The target is ATP phosphoribosyltransferase from the fungal family Sclerotiniaceae, although the sequence here may be only one domain of it.

Target sequence: MSASSNSQTRYKLVYRVLPSHLSATKDAIFAVGGGVYADGKYIKVCFEIPGFGQFLPVAEKGAVPHTGKVGVLERTEEVLVHILCTGEEVTRKAVEALKRTHPYEEVSYEVYKLEDF

The starting design is a helical minibinder of 93 residues: MTLEEARKIHEEIMERFFPEVDLEELAMMGVAETKEVMAEELKKLSPEERKEVYELAKKMVALLKQNFPGSQHPEIQFHLKTGKAIIRYLESQ

Folding the sequences together gives this model.
């Protein structure tokens, strides 16, 4: 018999952050219940992947490149962070906590709904 | 060019309206702390100064959103953070 009665949906919060704010964002997410496994036996659980985020800015129609480098590929050192969030309420609080502590106005993150295979 | 223009607007905002704010510390703040710091500084401004800084912040944010939509560059995000903190406060008054 499964002892777990947790019928709450599980989510994976995935975000990227500058190394300087890794601890601040993680701690804020943990404080609202993110990263809790085995009914609280393990807390502050995450997985971190140091790497580089990149994108190519595309100038709007009619923009004139003055540097000759419109669409210069941008690369930024950052850490990709995966944190399990159990339940809709915890996930909402985790996303709010991330946005509150992240140094970016427009945070790059995703929330994946997990299947129970 | 448009990033340089946005940078100059941000510098003008800080020099004219918030000369006591440490720019390096502001850049390192999270969004919530930036909002708090800017709200305190904005309370010190006259209605005329608030109108001026609002227009500059709107111009800066518009330039960045039009030319660098979705950018994850730290400098662009710093300008957006400051600009939106100003806009949000003044629109809530």
């Amino acid at each position: 018999m499964s002892a777990s009665s947790n019928s709450q949906t599980r989510y994976k919060l995935v975000y990227r952050v500058l190394p300087s704010h890794l601890s601040a964002t993680k701690d804020a997410i943990f404080a609202v219940g993110g990263g809790v496994y085995a009914d609280g036996k393990y807390i502050k659980v995450c997985f971190e992947i140091p790497g580089f985020g990149q994108f190519l800015p595309v100038a709007e129609k009619g923009a004139v490149p003055h540097t000759g480098k419109v669409g210069v590929l941008e690369r930024t050192e950052e850490v990709l962070v995966h944190i399990l969030c159990t339940g809709e309420e915890v996930t909402r609080k985790a996303v709010e906590a991330l946005k509150r502590t992240h140094p970016y106005e427009e945070v790059s993150y995703e929330v994946y709904k997990l299947e129970d295979f | 060019m448009t990033l340089e223009e946005a940078r100059k607007i941000h510098e003008e905002i800080m020099e004219r309206f918030f000369p006591e704010v440490d720019l390096e510390e502001l850049a390192m703040m999270g969004v919530a702390e930036t909002k708090e710091v800017m709200a305190e500084e904005l309370k010190k401004l006259s209605p005329e100064e608030r109108k001026e800084v609002y227009e500059l912040a709107k111009k800066m944010v518009a330039l960045l959103k039009q030319n660098f939509p979705g950018s994850q560059h730290p400098e662009i995000q710093f300008h957006l953070k400051t600009g939106k903190a100003i806009i949000r406060y003044l629109e809530s008054q």

The site centers on target residues Arg100 to Glu106, which run from a helix into a loop with exposed backbone, the aromatic Tyr104 and the acidic pair Glu105 and Glu106. Nearby target strands contribute Phe55, Glu74 and Thr76.

All structures are modeled, and every statement about binding is a prediction drawn from them, not a measurement. Each step makes substitutions in the template, the best binder so far.

## Step 1: p.Leu80Val

Binder Leu80, in helix 5, rests against target Glu105. With valine there, the design ranks lower than the template. No reliable pose emerges, but the shorter, branched side chain may fail to reach the glutamate and suits a helix less well.

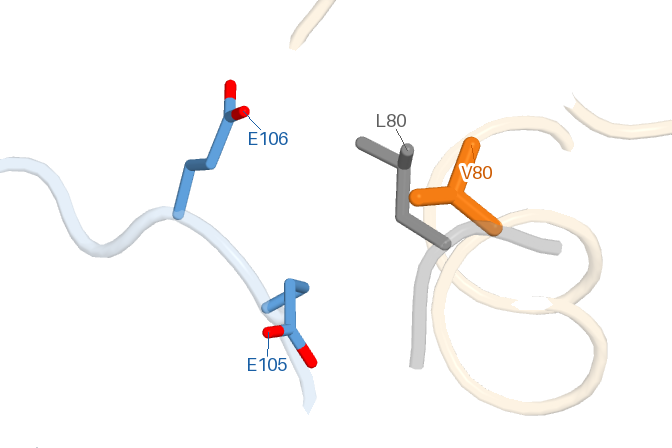
p.Leu80Val near target Glu105 and Glu106, with the old side chain gray, the new one orange and target residues blue. The close-ups each come from a single predicted structure, whose polar contacts are dashed; the text goes by what most predictions agree on, which may be fewer bonds.

## Step 2: p.Ser71Asp

Binder Ser71, in a loop, touches target Phe55 and hydrogen-bonds to target Glu74. Aspartate is expected to reduce affinity. The variant cannot be placed with confidence, plausibly because the new negative charge repels Glu74.

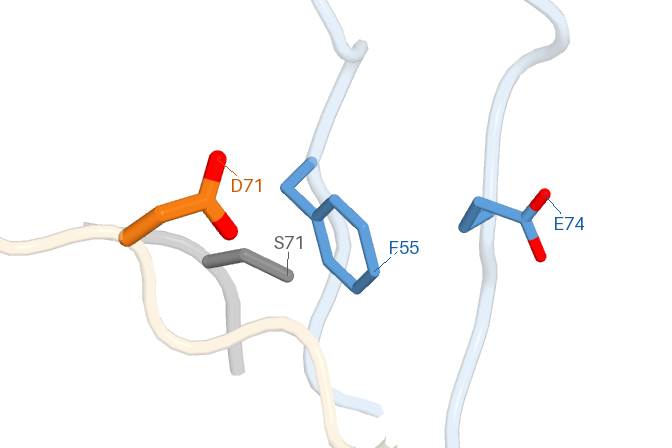
p.Ser71Asp beside target Phe55 and Glu74.

## Step 3: p.Val31Ala/p.Gln77Asp

Binder Val31, in helix 3, pairs its backbone with that of target Arg100 and His102. Binder Gln77, in helix 5, lies against target Tyr104 and hydrogen-bonds to the backbone of Glu105 and Glu106. The variant underperforms in silico, and its binding mode is uncertain. Aspartate seems a poor match for an acidic loop, but neither substitution is tested alone.

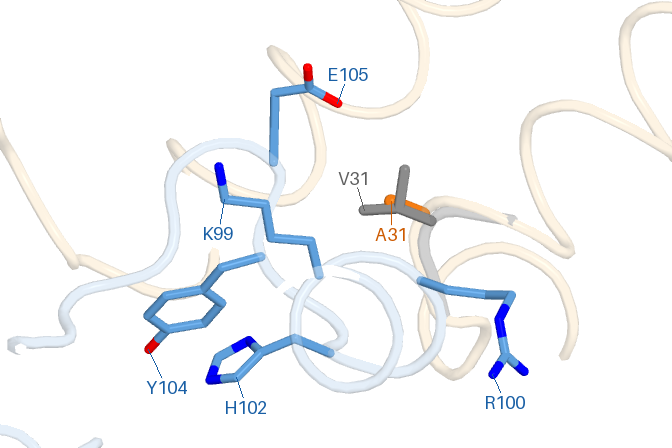
p.Val31Ala, laid onto the template's pose, near target Arg100 and His102.

## Step 4: p.Gln72Met

The binder's loop residue Gln72 touches target Phe55 and Tyr104, bonds through its backbone to Tyr104, and hydrogen-bonds to the backbone of Glu106. Methionine is predicted to destabilize the complex. Without a dependable pose, one can only suggest that a long nonpolar side chain fits this partly polar spot badly.

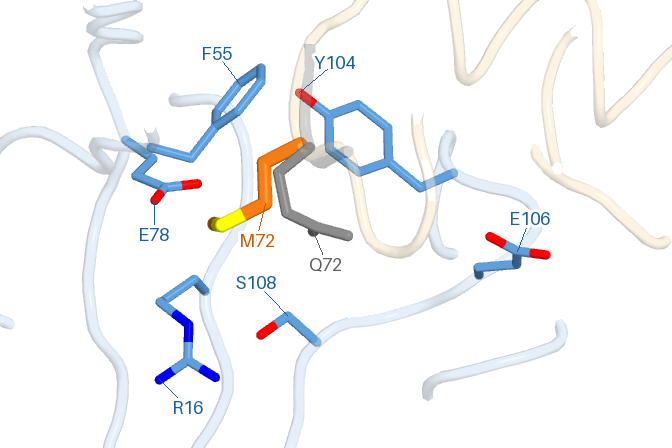
p.Gln72Met among target Phe55, Tyr104 and Glu106.

## Step 5: p.His73Tyr/p.Gln77Tyr

The binder's loop residue His73 leans on target Glu74, while binder Gln77 holds the target loop from Tyr104 to Glu106. The double tyrosine variant scores below the template. Its placement is unresolved. A bulky ring may not fit where glutamine meets the target backbone, though either change could be responsible.

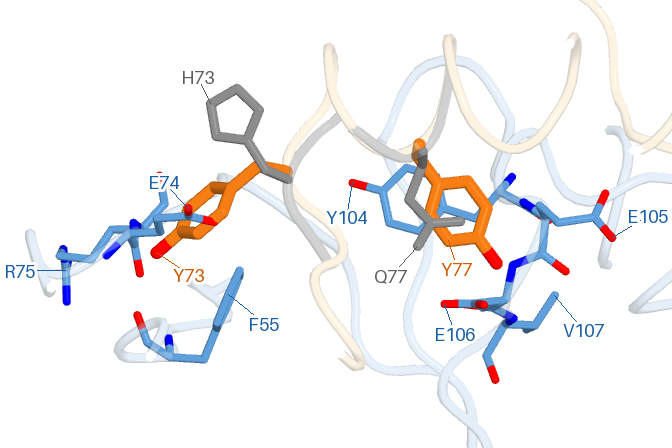
p.His73Tyr/p.Gln77Tyr, laid onto the template's pose, with target Glu74, Tyr104, Glu105 and Glu106.

## Step 6: p.Gln72Pro/p.Lys84Met

Binder Gln72 contacts target Phe55, Tyr104 and Glu106. Binder Lys84, in helix 5, touches target Glu105 and forms a salt bridge with Glu106. The variant ranks about level with the template and is not carried forward.

Pro72 keeps only the Phe55 contact and Met84 only Glu105, and the binder shifts. Its Phe68 meets target Val64, its Gly70 backbone bonds to target Glu106, its His73 trades target Glu74 for His66, and its Pro74 leaves target Thr76. The new contacts may offset the lost ones.

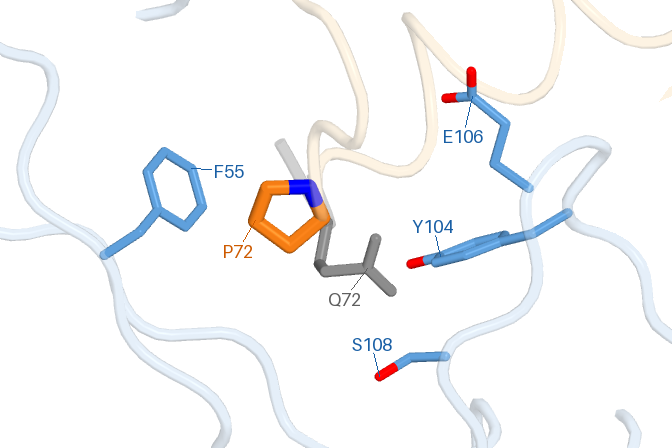
p.Gln72Pro with target Phe55, Tyr104 and Glu106.

## Step 7: p.Lys65His/p.His73Arg

Binder Lys65, in helix 4, forms a salt bridge with target Glu106, and binder His73 touches target Glu74. Together the substitutions are expected to reduce affinity. No trustworthy pose results. Histidine, shorter and mostly neutral, would probably give up the salt bridge, but its effect cannot be separated from that of the arginine.

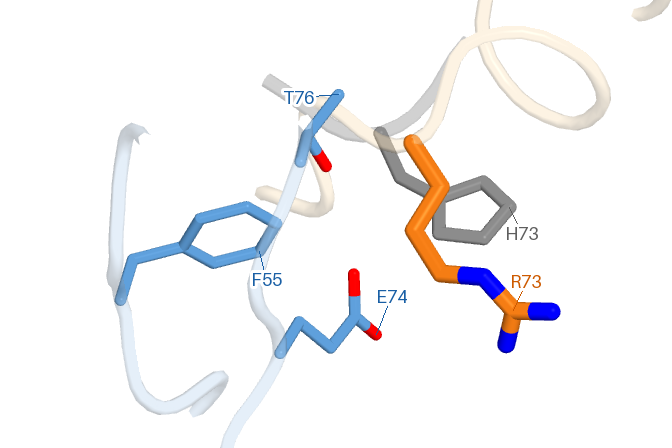
p.His73Arg near target Phe55, Glu74 and Thr76.

## Step 8: p.Gln72Tyr

Tyrosine replaces binder Gln72, which sits against target Phe55 and Tyr104 and reaches the Glu106 backbone. This design ranks lower, with no well-defined pose. Despite its aromatic neighbors, the ring may be too large for the space.

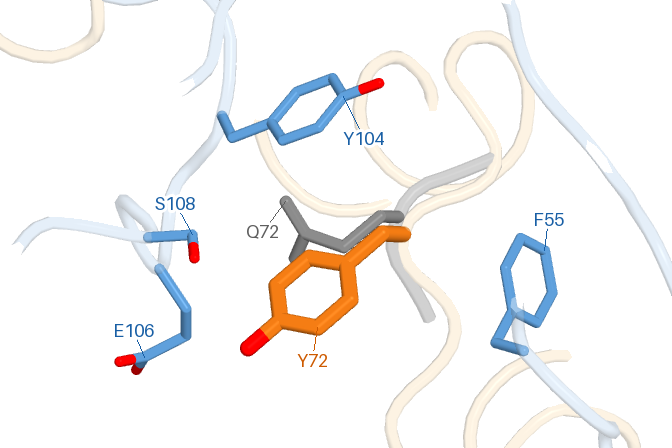
p.Gln72Tyr beside target Phe55, Tyr104 and Glu106.

## Step 9: p.Gly30Ser/p.Gly83Leu

The binder's loop residue Gly30 only grazes target His21 and Arg100 to Pro103. Binder Gly83, in helix 5, has no consistent target contact. The variant outperforms the template in silico and replaces it.

Ser30 now rests on target Thr101, Leu83 still has no regular partner on the target, and binder Lys81 gains a hydrogen bond to the backbone of target Pro103. Serine may improve the local fit and leucine may steady the helix, but their shares are unknown.

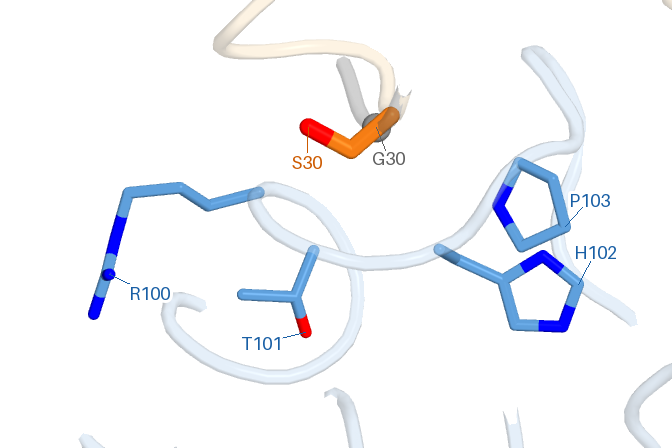
p.Gly30Ser with target Arg100, Thr101, His102 and Pro103.

## Step 10: p.Leu80Lys

Binder Leu80 lies against target Glu105. Lysine scores about the same, so the template keeps leucine. The lysine preserves the Glu105 contact and adds a salt bridge to target Glu106. An exposed ion pair may gain little over the interactions with water that it replaces, and the valine result suggests that reach matters more here.

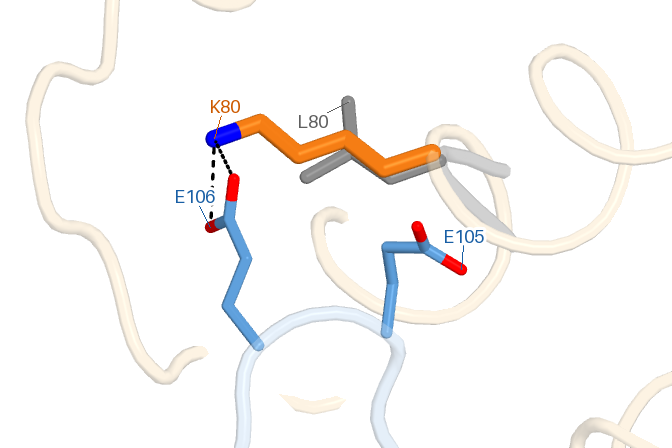
p.Leu80Lys near target Glu105 and Glu106.

## Step 11: p.Lys81Arg

Binder Lys81, in helix 5, hydrogen-bonds to the backbone of target Pro103. Arginine is predicted to stabilize the complex greatly, and it enters the template.

Arg81 bonds to the same backbone, and binder Pro74 picks up a contact with target Leu18 that the starting design also has. These small differences do not explain so large a gain. Arginine's longer reach and broad guanidinium group may give the hydrogen bond better geometry.

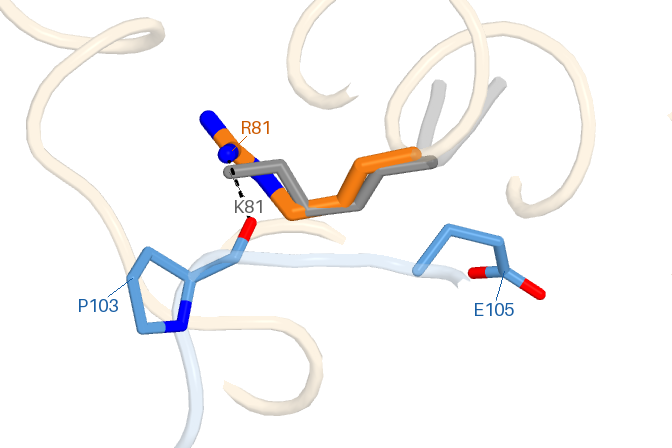
p.Lys81Arg beside target Pro103 and Glu105.

## Step 12: p.Gln77Val/p.Arg81Lys

Binder Gln77 touches target Tyr104 and bonds to the backbone of Glu105 and Glu106, and in this template also to the Glu106 side chain. Binder Arg81 bonds to target Pro103. The variant ranks far lower and has no convincing pose. It reverses the previous gain, and valine cannot make glutamine's side-chain hydrogen bonds, so both changes may contribute.

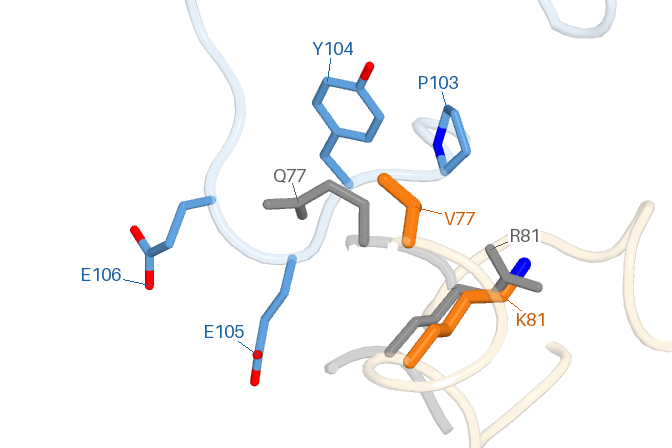
p.Gln77Val/p.Arg81Lys along target Pro103 to Glu106.

## Step 13: p.Ser30Asn/p.Met60Phe

Binder Ser30 touches target Thr101, whereas binder Met60, in helix 4, makes no lasting target contact. The pair scores above the template, and both substitutions are carried forward.

Asn30 reaches target His102 as well as Thr101, Phe60 stays off the interface, and binder Lys84 loses its salt bridge to target Glu106. Asparagine's wider contact could account for the gain, as could altered packing within the binder around Phe60.

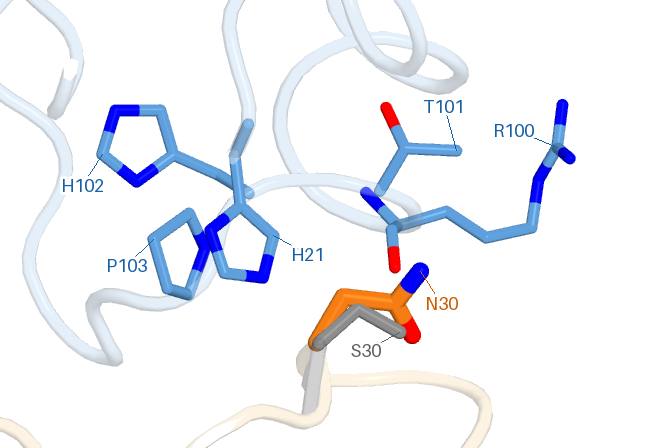
p.Ser30Asn near target His21, Thr101 and His102.

## Step 14: p.Arg81Lys

Binder Arg81, which bonds to the backbone of target Pro103, returns to lysine. This is expected to reduce affinity sharply. Lysine keeps the bond and binder Lys84 regains its salt bridge to target Glu106, while binder Asn30 loses target His102. As in step 11, the manner in which arginine meets the backbone appears to matter more than the mere presence of a bond or charge.

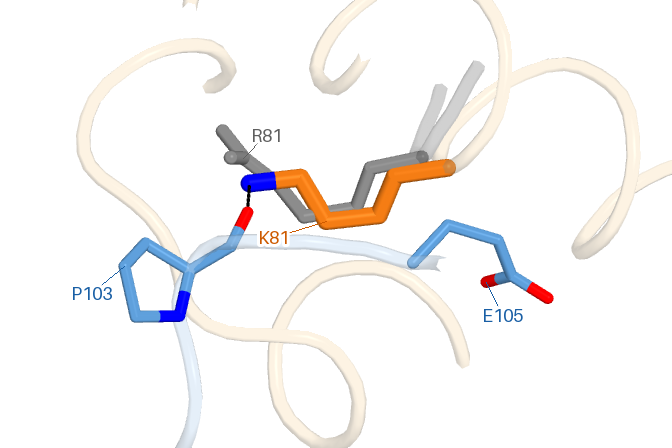
p.Arg81Lys beside target Pro103 and Glu105.

## Step 15: p.Met29Asn/p.Gln72Leu

The binder's loop residue Met29 brushes target His21 and Pro103, and binder Gln72 engages target Phe55, Tyr104 and Glu106. In silico, the variant underperforms by a wide margin.

Asn29 remains just as peripheral. Leu72 keeps Phe55 and the backbone bond to Tyr104, but loses the packing against Tyr104 and the bond to Glu106. Binder Arg81 gains packing against target Pro103. The losses at position 72 are the likelier cause, though this step does not isolate them.

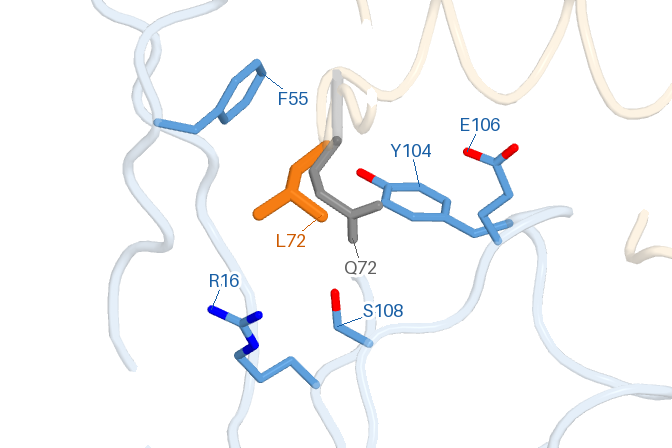
p.Gln72Leu among target Phe55, Tyr104 and Glu106.

## Step 16: p.Gln77Arg

Binder Gln77 lies on target Tyr104 and hydrogen-bonds to Glu105 and Glu106. With arginine, the design scores far below the template and cannot be positioned reliably. Although the charge complements the glutamates, this spot probably needs a compact amide that can both donate and accept hydrogen bonds.

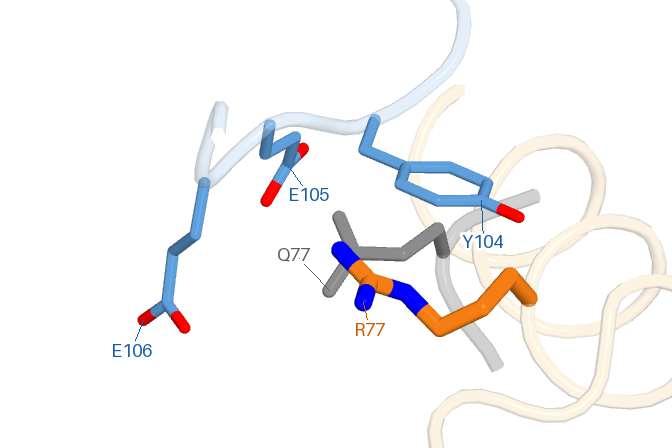
p.Gln77Arg with target Tyr104, Glu105 and Glu106.

## Step 17: p.His73Glu/p.Arg81Ile

Binder His73 contacts target Glu74, and binder Arg81 bonds to the backbone of target Pro103. These substitutions are predicted to destabilize the complex severely. The pose is uncertain, but glutamate may repel Glu74, and isoleucine's side chain cannot bond to Pro103. Their separate effects are unknown.

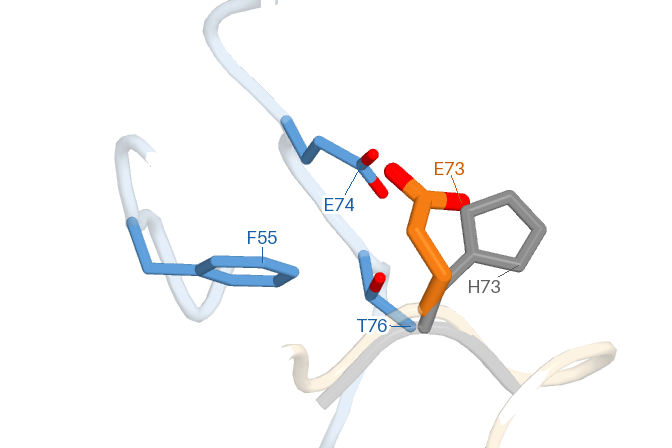
p.His73Glu, laid onto the template's pose, near target Phe55, Glu74 and Thr76.

## The best design and what the target favors

The best design is the template from step 13, carrying p.Gly30Asn/p.Met60Phe/p.Lys81Arg/p.Gly83Leu. It ranks far higher than the starting design, and its interface is predicted with confidence.

Final sequence: MTLEEARKIHEEIMERFFPEVDLEELAMMNVAETKEVMAEELKKLSPEERKEVYELAKKFVALLKQNFPGSQHPEIQFHLRTLKAIIRYLESQ

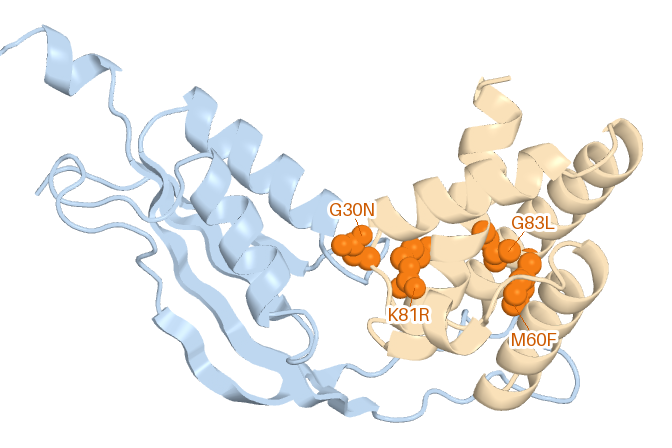
The final complex, with the target pale blue, the binder pale orange and side chains that differ from the start as orange spheres.

The predictions favor a binder that hydrogen-bonds to the target backbone from Arg100 to Glu106. The clearest preferences are arginine at binder position 81, facing target Pro103, and glutamine at 77, against target Tyr104 to Glu106. Glutamine also suits binder position 72, where methionine and tyrosine rank lower and proline breaks even alongside another substitution, in a shifted pose.

Around this core, the backbones of binder Val31 and Ala32 pair with target His102 and Arg100, and binder Pro74 sits against target Leu18, Thr76 and Tyr104. A small polar residue at binder position 30 accompanies both gains involving that site, though always with a second substitution. Binder position 80 accepts leucine or lysine but fares worse with valine.

The predictions argue against lysine at binder position 81, replacing Gln77, and acidic side chains near the target's glutamates, most clearly at binder position 71. Extra positive charge alone brings no predicted benefit: side-chain shape and hydrogen-bond geometry appear to count for more.